User: The target is mitochondrial Cx9C motif-containing protein 4 from leotiomyceta, or possibly one domain of it.

Target sequence: MAQSSPKNDVDAKPPCHPRACAIQDCLTRNNYNEAKCQDAVKALYECCNAFYERYGDDASTPSCPKPSLLRLKMKQQSEGK

Starting antibody Fv: VH: QVQLVQSGAEVKKPGSSVKVSCKASGGDIFFLNISWVRQAPGQGLEWMGWINLVLGRTNYAQKFQGRVIITADESSNTAYMELNSLKSEDTAVYYCAKGPGLLVSSSSSSSYNYLPIWGQGTMVTVSS VL: DIVLTQTPLSLPVSLGDQASISCRSSQSLLDSDGNNNLHWYLQKPGQSPKLLIYKASNRYSGVPDRFSGSGSGTDFTLKISRVEAEDLGVYFCSQSAQSGKVTFGAGTKLELK

Structure prediction before any mutation:
């Protein structure tokens, strides 16, 4: 996928799709060592948060969890693993 | 690499429920897209649904909507399929299978739902 | 819903024969990325299905090169250049083009004459 800022990825089609691709690329590159790919997951959730801030919680994209799960996951990430 | 090992065979009465487990090894269930497929004796394959934990989403075939519940538990690295209100027609081998990665295709989720890795199957027999 | 029609339903062969199995879709399986979302599986007696071909023509890891897939849109073919005993079983096509849903064809049983 193209290199882009997370904010530009909100405008992707579907929104945030490049961040989902980045997780898959990370898994492939690291021979599915998932511990090395948590930053890519965090980047997806940050894009998804920006998507909901821009378009509201009633919007949807197949690349993002629903707003309530997203907020839970982001809270868990901010508290560490 | 990734392996899927399912729970053992079950014999059930009509009207009851069954919950089949699918334990992953060689990969974290959080990053897997797990599908459930069944096969009645002498019959073809019938997709039931999938779960994706990164996205917190499930997708169920229309035939099973309302009767099937697909879940997963990250701490045990295990996915589950529960089928309720069992009938004799639900007698089948139930398989779990994983897709090639986390992604569902752009806009439609279509490109990533082929199934390279399958569990060994769980025979569920529903008889009175 | 997308319907997949496999022909033939039964294909008797001798070992060493070429075999050809057809899968036709009620709707195009070509997505906007240029992928044909049609896949082939073999289920040997008493075993789980195994992926042979994904996205119409890509052999999965470990699949012998005597298997080849072709086709686009609605018409797809699986060919086996020289049938071996381990190739016997039921072949299924499947589609994944419909909004994250999966459907399977009815199967083609490859069996000895």
């Amino acid at each position: 996928m193209a290199q882009s800022s997370p904010k530009n990825d909100v405008d992707a089609k579907p929104p945030c799709h490049p961040r989902a691709c980045a997780i898959q690329d990370c898994l492939t590159r690291n021979n599915y060592n998932e511990a090395k790919c948590q930053d890519a997951v965090k980047a997806l959730y940050e894009c998804c948060n920006a998507f909901y801030e821009r378009y509201g919680d009633d919007a949807s994209t197949p690349s993002c969890p629903k707003p309530s799960l997203l907020r839970l996951k982001m809270k868990q990430q901010s508290e560490g693993k | 690499q990734v392996q899927l090992v399912q729970s053992g065979a079950e014999v059930k009465k009509p009207g009851s429920s069954v919950k089949v487990s699918c334990k992953a090894s060689g990969g974290d269930i959080f990053f897997l897209n797990i599908s459930w497929v069944r096969q009645a004796p002498g019959q073809g394959l019938e997709w039931m649904g999938w779960i994706n934990l990164v996205l917190g989403r499930t997708n169920y075939a229309q035939k099973f909507q309302g009767r099937v519940i697909i879940t997963a538990d990250e701490s045990s690295n295990t996915a589950y399929m529960e089928l309720n209100s069992l009938k004799s027609e639900d007698t089948a081998v139930y398989y779990c299978a994983k897709g090639p990665g986390l992604l569902v295709s752009s806009s439609s989720s279509s490109s990533y739902n082929y199934l390279p890795i399958w569990g060994q199957g769980t025979m569920v027999t529903v008889s009175s | 819903d997308i319907v997949l029609t496999q022909t033939p339903l039964s294909l008797p062969v001798s070992l060493g024969d070429q075999a050809s199995i057809s899968c036709r879709s009620s709707q195009s399986l070509l997505d906007s990325d240029g992928n044909n979302n049609l896949h082939w599986y073999l289920q040997k007696p008493g075993q789980s299905p195994k992926l042979l071909i994904y996205k119409a023509s890509n052999r999965y890891s470990g699949v012998p090169d005597r298997f080849s897939g072709s086709g686009s849109g609605t018409d797809f073919t699986l060919k086996i250049s020289r049938v071996e005993a381990e190739d016997l079983g039921v072949y299924f096509c499947s589609q994944s083009a419909q909004s994250g849903k999966v459907t399977f064809g009815a199967g083609t049983k490859l069996e000895l004459k």

How does this design sit?

Reply: Every structure and outcome here is predicted by a model, with no binding measured. Numbering runs sequentially along each chain.

The heavy chain makes the interface, without steady light-chain contacts. In CDR-H1, Phe30 and Phe31 cover the target's Val41, with Phe31 also reaching Ile23, Leu27 and Glu34. In CDR-H2, Val54 meets target Tyr45, while Leu55 and Arg57 hold the target loop around Cys64. CDR-H3 lies along the target helix bearing Ala20 and Gln24, and framework Glu74 forms a salt bridge with target Lys73. This design is our initial reference.

User: Is binding enhanced by mutating heavy-chain leucine 55 to isoleucine and leucine 102 to tyrosine?

Reply: No, predicted binding is essentially unaltered, so the reference stays. Ile55 keeps target Cys64 but loses Ser63. Tyr102 preserves the contacts with target Ile23 and Gln24 and adds packing and a hydrogen bond at Ala20, without net benefit.

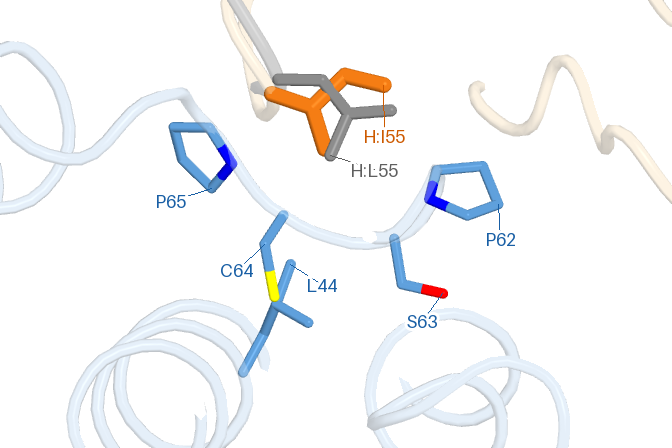
Heavy-chain leucine 55 to isoleucine near target Ser63 and Cys64, with the old side chain gray, the new one orange and target residues blue. In every panel, a dashed line is a polar contact in that particular model; the text counts only contacts that most of the models share.

User: Would heavy-chain valine 54 to isoleucine be worth keeping?

Reply: Yes, predicted binding improves, making this the reference. Like valine, Ile54 packs against target Tyr45 and keeps a backbone hydrogen bond with it, but it also reaches Ile23. The extra carbon probably fills hydrophobic space between the target's helices.

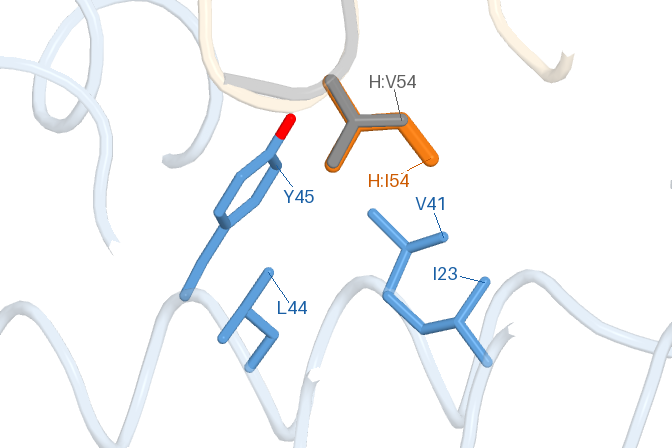
Heavy-chain valine 54 to isoleucine among target Ile23, Val41, Leu44 and Tyr45.

User: Is the binder improved by heavy-chain isoleucine 54 to leucine with serine 105 to glycine?

Reply: It appears not; predicted binding worsens, and neither is kept. Leu54 still touches target Tyr45 but loses the hydrogen bond and Ile23, while heavy-chain Phe30 leaves target Val41. Position 105 only grazes target His17 either way, so I suspect leucine's different branching fits poorly.

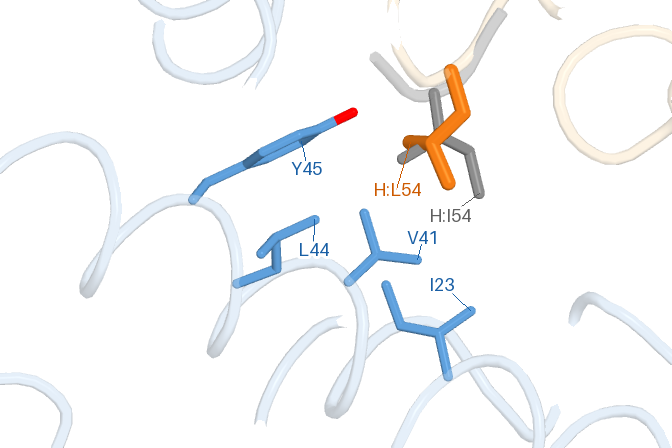
Heavy-chain isoleucine 54 to leucine beside target Ile23 and Tyr45.

User: Is heavy-chain serine 109 to valine an improvement over the reference?

Reply: No, it is predicted to be on par and is not adopted. This CDR-H3 serine has no steady target contact. Valine packs against target His17, but that seems too peripheral to matter.

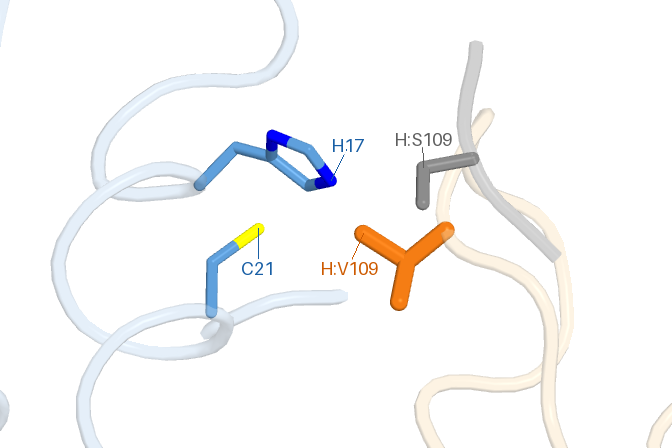
Heavy-chain serine 109 to valine near target His17 and Cys21.

User: Judge heavy-chain proline 100 to lysine with glycine 101 to asparagine: does binding drop?

Reply: No, it climbs in the prediction, and both enter the reference. The contacts do not explain this well. The old residues make backbone hydrogen bonds to target Gln24, and Pro100 also to Tyr32, whereas the new ones only brush that surface. Heavy-chain Phe31 does gain packing on target Ile23. Replacing rigid proline and flexible glycine may resettle the loop, but neither mutation can be credited alone.

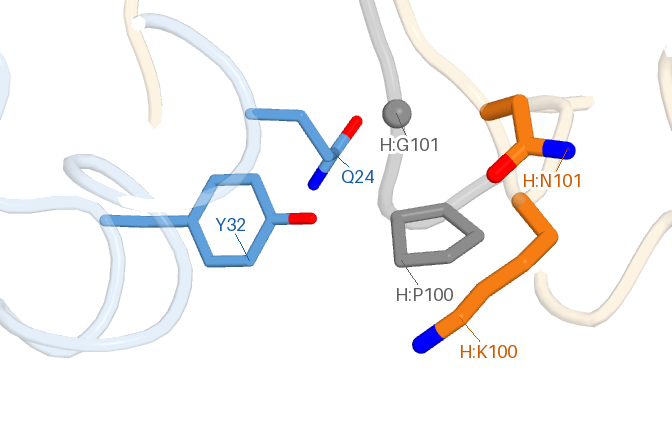
Heavy-chain proline 100 to lysine and glycine 101 to asparagine beside target Gln24 and Tyr32.

User: Does heavy-chain serine 105 to aspartate with serine 108 to asparagine enhance binding?

Reply: No, the model leaves it about the same, and the reference stands. Neither serine holds the target steadily. Asp105 now rests against target Pro62 and Asn108 hydrogen-bonds to His17, but such exposed polar contacts may merely replace contacts with water.

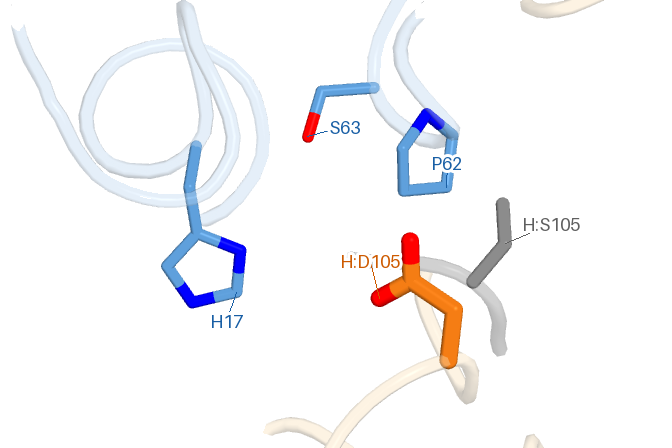
Heavy-chain serine 105 to aspartate near target His17, Pro62 and Ser63.

User: Would heavy-chain isoleucine 54 to leucine with serine 108 to asparagine be worth adopting?

Reply: No, predicted binding declines, so both are dropped. Leu54 keeps target Ile23 but loses Tyr45, and Asn108 hardly reaches target His17. Heavy-chain Phe30 moves from target Val41 to Lys73, and new packing on target Tyr32 does not compensate. Leucine is common to both weaker trials, strengthening the suspicion about its shape.

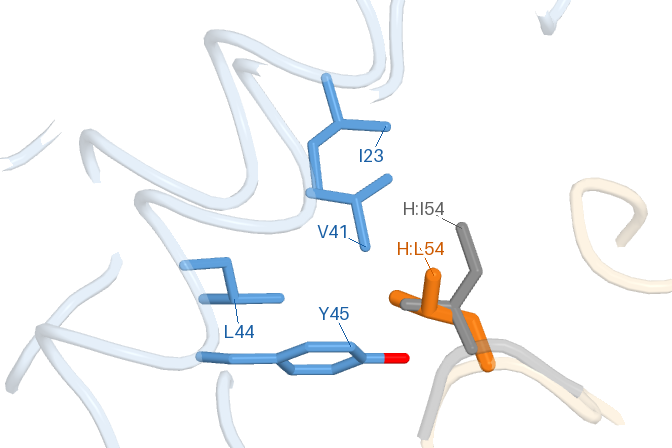
Heavy-chain isoleucine 54 to leucine among target Ile23, Val41, Leu44 and Tyr45.

User: Do heavy-chain serine 106 to threonine and serine 108 to arginine improve the binder?

Reply: It appears not; predicted binding hardly changes, and we keep the reference. Both serines lack steady contacts, as does Arg108, while Thr106 just skims target His17. Elsewhere, heavy-chain Leu102 gains target Leu27 as heavy-chain Phe31 loses Ile23.

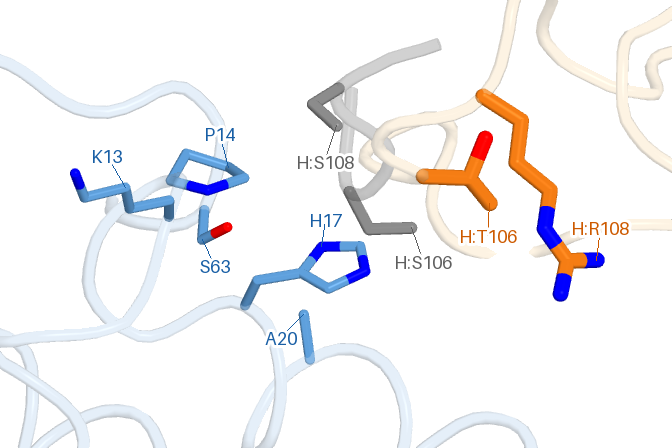
Heavy-chain serine 106 to threonine and serine 108 to arginine near target Pro14, His17 and Ala20.

User: Does heavy-chain phenylalanine 30 to glutamate with isoleucine 54 to phenylalanine improve on the reference?

Reply: Yes, it is a predicted improvement and becomes the reference. Position 30 trades packing on target Val41 for a salt bridge with Lys73. Phe54 gives up the backbone hydrogen bond to target Tyr45, but its ring spans Ile23, Tyr45 and now Leu44. Heavy-chain Leu32 also gains target Tyr32, and heavy-chain Leu55 gains Pro65. Charge pairing and fuller hydrophobic packing are both plausible causes, which this trial cannot separate.

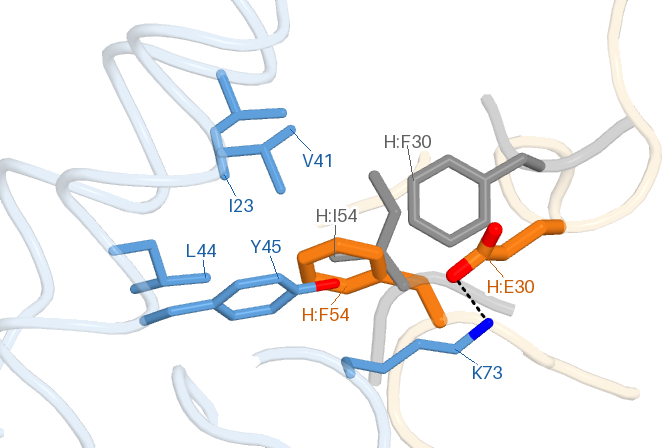
Heavy-chain isoleucine 54 to phenylalanine and phenylalanine 30 to glutamate with target Ile23, Leu44, Tyr45 and Lys73.

User: Judge heavy-chain leucine 102 to lysine with valine 104 to isoleucine: does binding drop?

Reply: Yes, it drops sharply in the prediction, so neither stays. Leu102 packs on target Leu27 and hydrogen-bonds through its backbone to Gln24; lysine loses both. Position 104 remains marginal, drifting from target His17 to Gln24. The pose shifts, breaking the salt bridge from heavy-chain Glu30 and the packing on target Tyr32. Since tyrosine is tolerated at 102, putting charge against a hydrophobic surface is the likely problem.

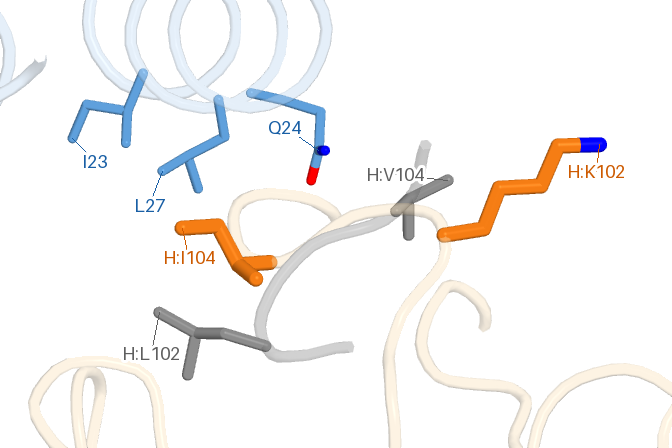
Heavy-chain valine 104 to isoleucine and leucine 102 to lysine near target Ile23, Gln24 and Leu27, with the old binder laid onto the new pose.

User: Is binding enhanced by heavy-chain serine 105 to glycine alone?

Reply: No, it is computed to be essentially unaltered, and serine stays. Glycine replaces glancing contact with target His17 and Cys21 by a backbone hydrogen bond to His17. This tolerance further implicates Leu54 in their earlier pairing.

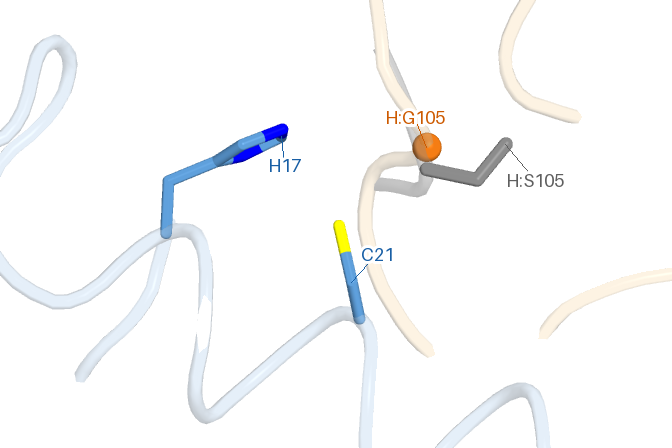
Heavy-chain serine 105 to glycine beside target His17 and Cys21.

User: Would heavy-chain leucine 55 to glycine with serine 106 to threonine be worth keeping?

Reply: No, predicted binding declines steeply, and the model cannot place the antibody reliably. In the reference, Leu55 packs on target Cys64 and Pro65, while Ser106 scarcely meets target His17. Earlier trials tolerate Thr106 and Ile55, so losing the hydrophobic side chain at 55, and perhaps loosening CDR-H2, is the likelier cause.

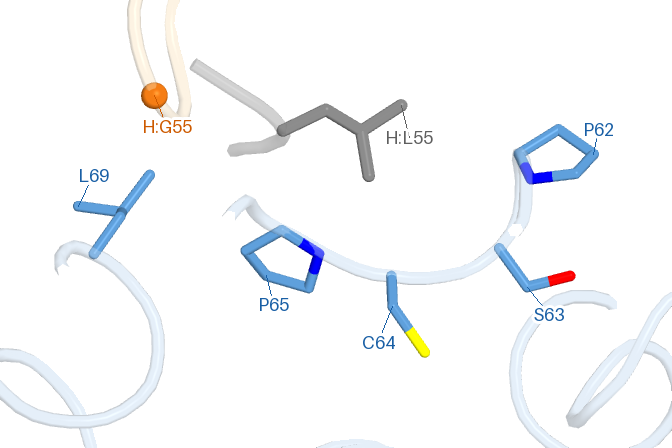
Heavy-chain leucine 55 to glycine near target Cys64 and Pro65, with the variant laid onto the earlier design's pose.

User: Is the binder improved by heavy-chain lysine 100 to serine with leucine 103 to phenylalanine?

Reply: It appears not; predicted binding stays level, and the reference is unchanged. Ser100 loses the backbone hydrogen bond that Lys100 now makes to target Tyr32. Phe103 keeps target Ala20 and Ile23 and adds Leu44 and Ser63, but hydrogen bonds from heavy-chain positions 101 and 103 to target Gln24 disappear. Gains and losses may cancel.

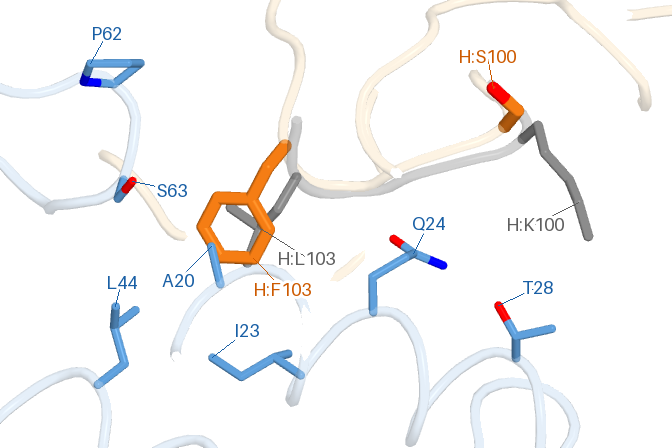
Heavy-chain leucine 103 to phenylalanine and lysine 100 to serine near target Ala20, Ile23, Gln24 and Leu44.

User: Is heavy-chain phenylalanine 54 to leucine with lysine 100 to proline an improvement over the reference?

Reply: No, it is a large predicted step backward and is set aside. Leu54 retains target Ile23 but loses Leu44 and Tyr45. Pro100 keeps the backbone hydrogen bond to target Tyr32, yet heavy-chain Leu32 and Lys98 come away from that ring, and heavy-chain Asn101 loses its hydrogen bond to target Gln24. Both mutations could contribute.

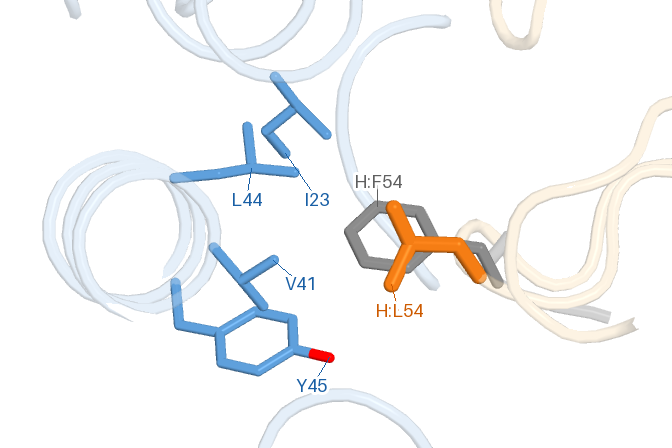
Heavy-chain phenylalanine 54 to leucine among target Ile23, Leu44 and Tyr45.

User: Judge heavy-chain leucine 53 to serine with phenylalanine 54 to tyrosine: does binding drop?

Reply: Yes, predicted binding drops heavily, with no dependable pose, so the reference remains. Leu53 only grazes target Leu69 but may support CDR-H2. Tyrosine may bury a hydroxyl in the hydrophobic patch that Phe54 fills. There are no trustworthy new contacts to distinguish these explanations.

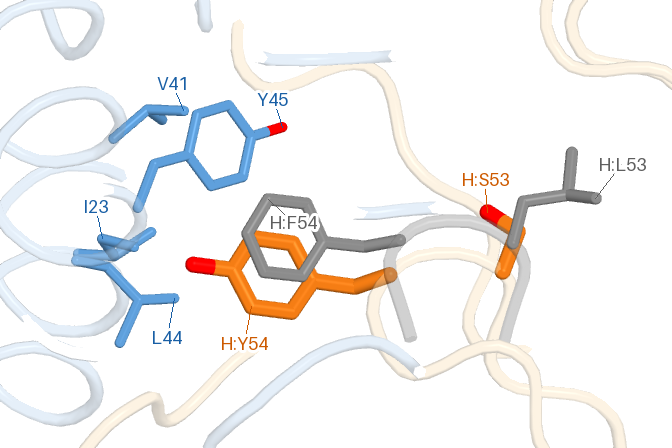
Heavy-chain phenylalanine 54 to tyrosine and leucine 53 to serine near target Ile23, Leu44 and Tyr45, with the variant laid onto the earlier design's pose.

User: Is binding enhanced by heavy-chain lysine 98 to isoleucine?

Reply: No, it is predicted to be greatly diminished, so lysine stays. At the base of CDR-H3, Lys98 packs against target Tyr32, whereas isoleucine makes no steady contact. Heavy-chain Asn101 also lets go of target Gln24. Lysine's long side chain probably both reaches the ring and helps position the loop.

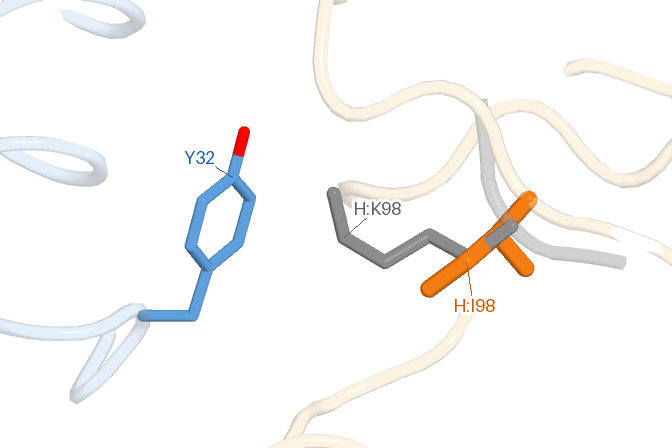
Heavy-chain lysine 98 to isoleucine beside target Tyr32.

User: Which design is best overall?

Reply: The current reference, predicted to bind far better than the start, with a confidently modelled interface. It carries heavy-chain phenylalanine 30 to glutamate, valine 54 to phenylalanine, proline 100 to lysine and glycine 101 to asparagine.

Final sequence: VH: QVQLVQSGAEVKKPGSSVKVSCKASGGDIEFLNISWVRQAPGQGLEWMGWINLFLGRTNYAQKFQGRVIITADESSNTAYMELNSLKSEDTAVYYCAKGKNLLVSSSSSSSYNYLPIWGQGTMVTVSS VL: DIVLTQTPLSLPVSLGDQASISCRSSQSLLDSDGNNNLHWYLQKPGQSPKLLIYKASNRYSGVPDRFSGSGSGTDFTLKISRVEAEDLGVYFCSQSAQSGKVTFGAGTKLELK

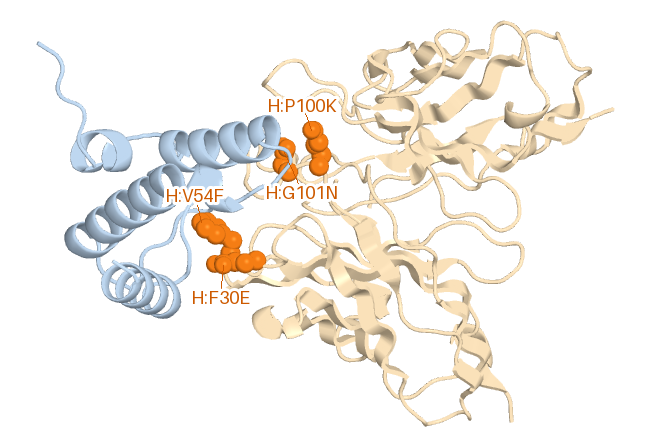
The whole final complex, with the target pale blue, the binder pale orange and side chains that differ from the start as orange spheres.

User: What does this target want from a binder?

Reply: The predictions favor a hydrophobic center on the heavy chain: Phe54 against target Ile23, Leu44 and Tyr45, leucine or isoleucine at 55 against target Cys64, and large uncharged residues at 102 and 103 along the helix bearing target Ile23. Heavy-chain Phe31 and Arg57 also contribute contacts, though neither is varied.

Around that center, they favor heavy-chain Glu30 and Glu74 facing target Lys73, Lys98 against target Tyr32, and the Lys100 and Asn101 pair near target Tyr32 and Gln24.

They disfavor isoleucine at heavy-chain 98 and, on evidence from paired mutations, leucine at 54, glycine at 55, lysine at 102, and Ser53 combined with Tyr54. Extra contacts from the CDR-H3 serines near target His17 bring no predicted gain.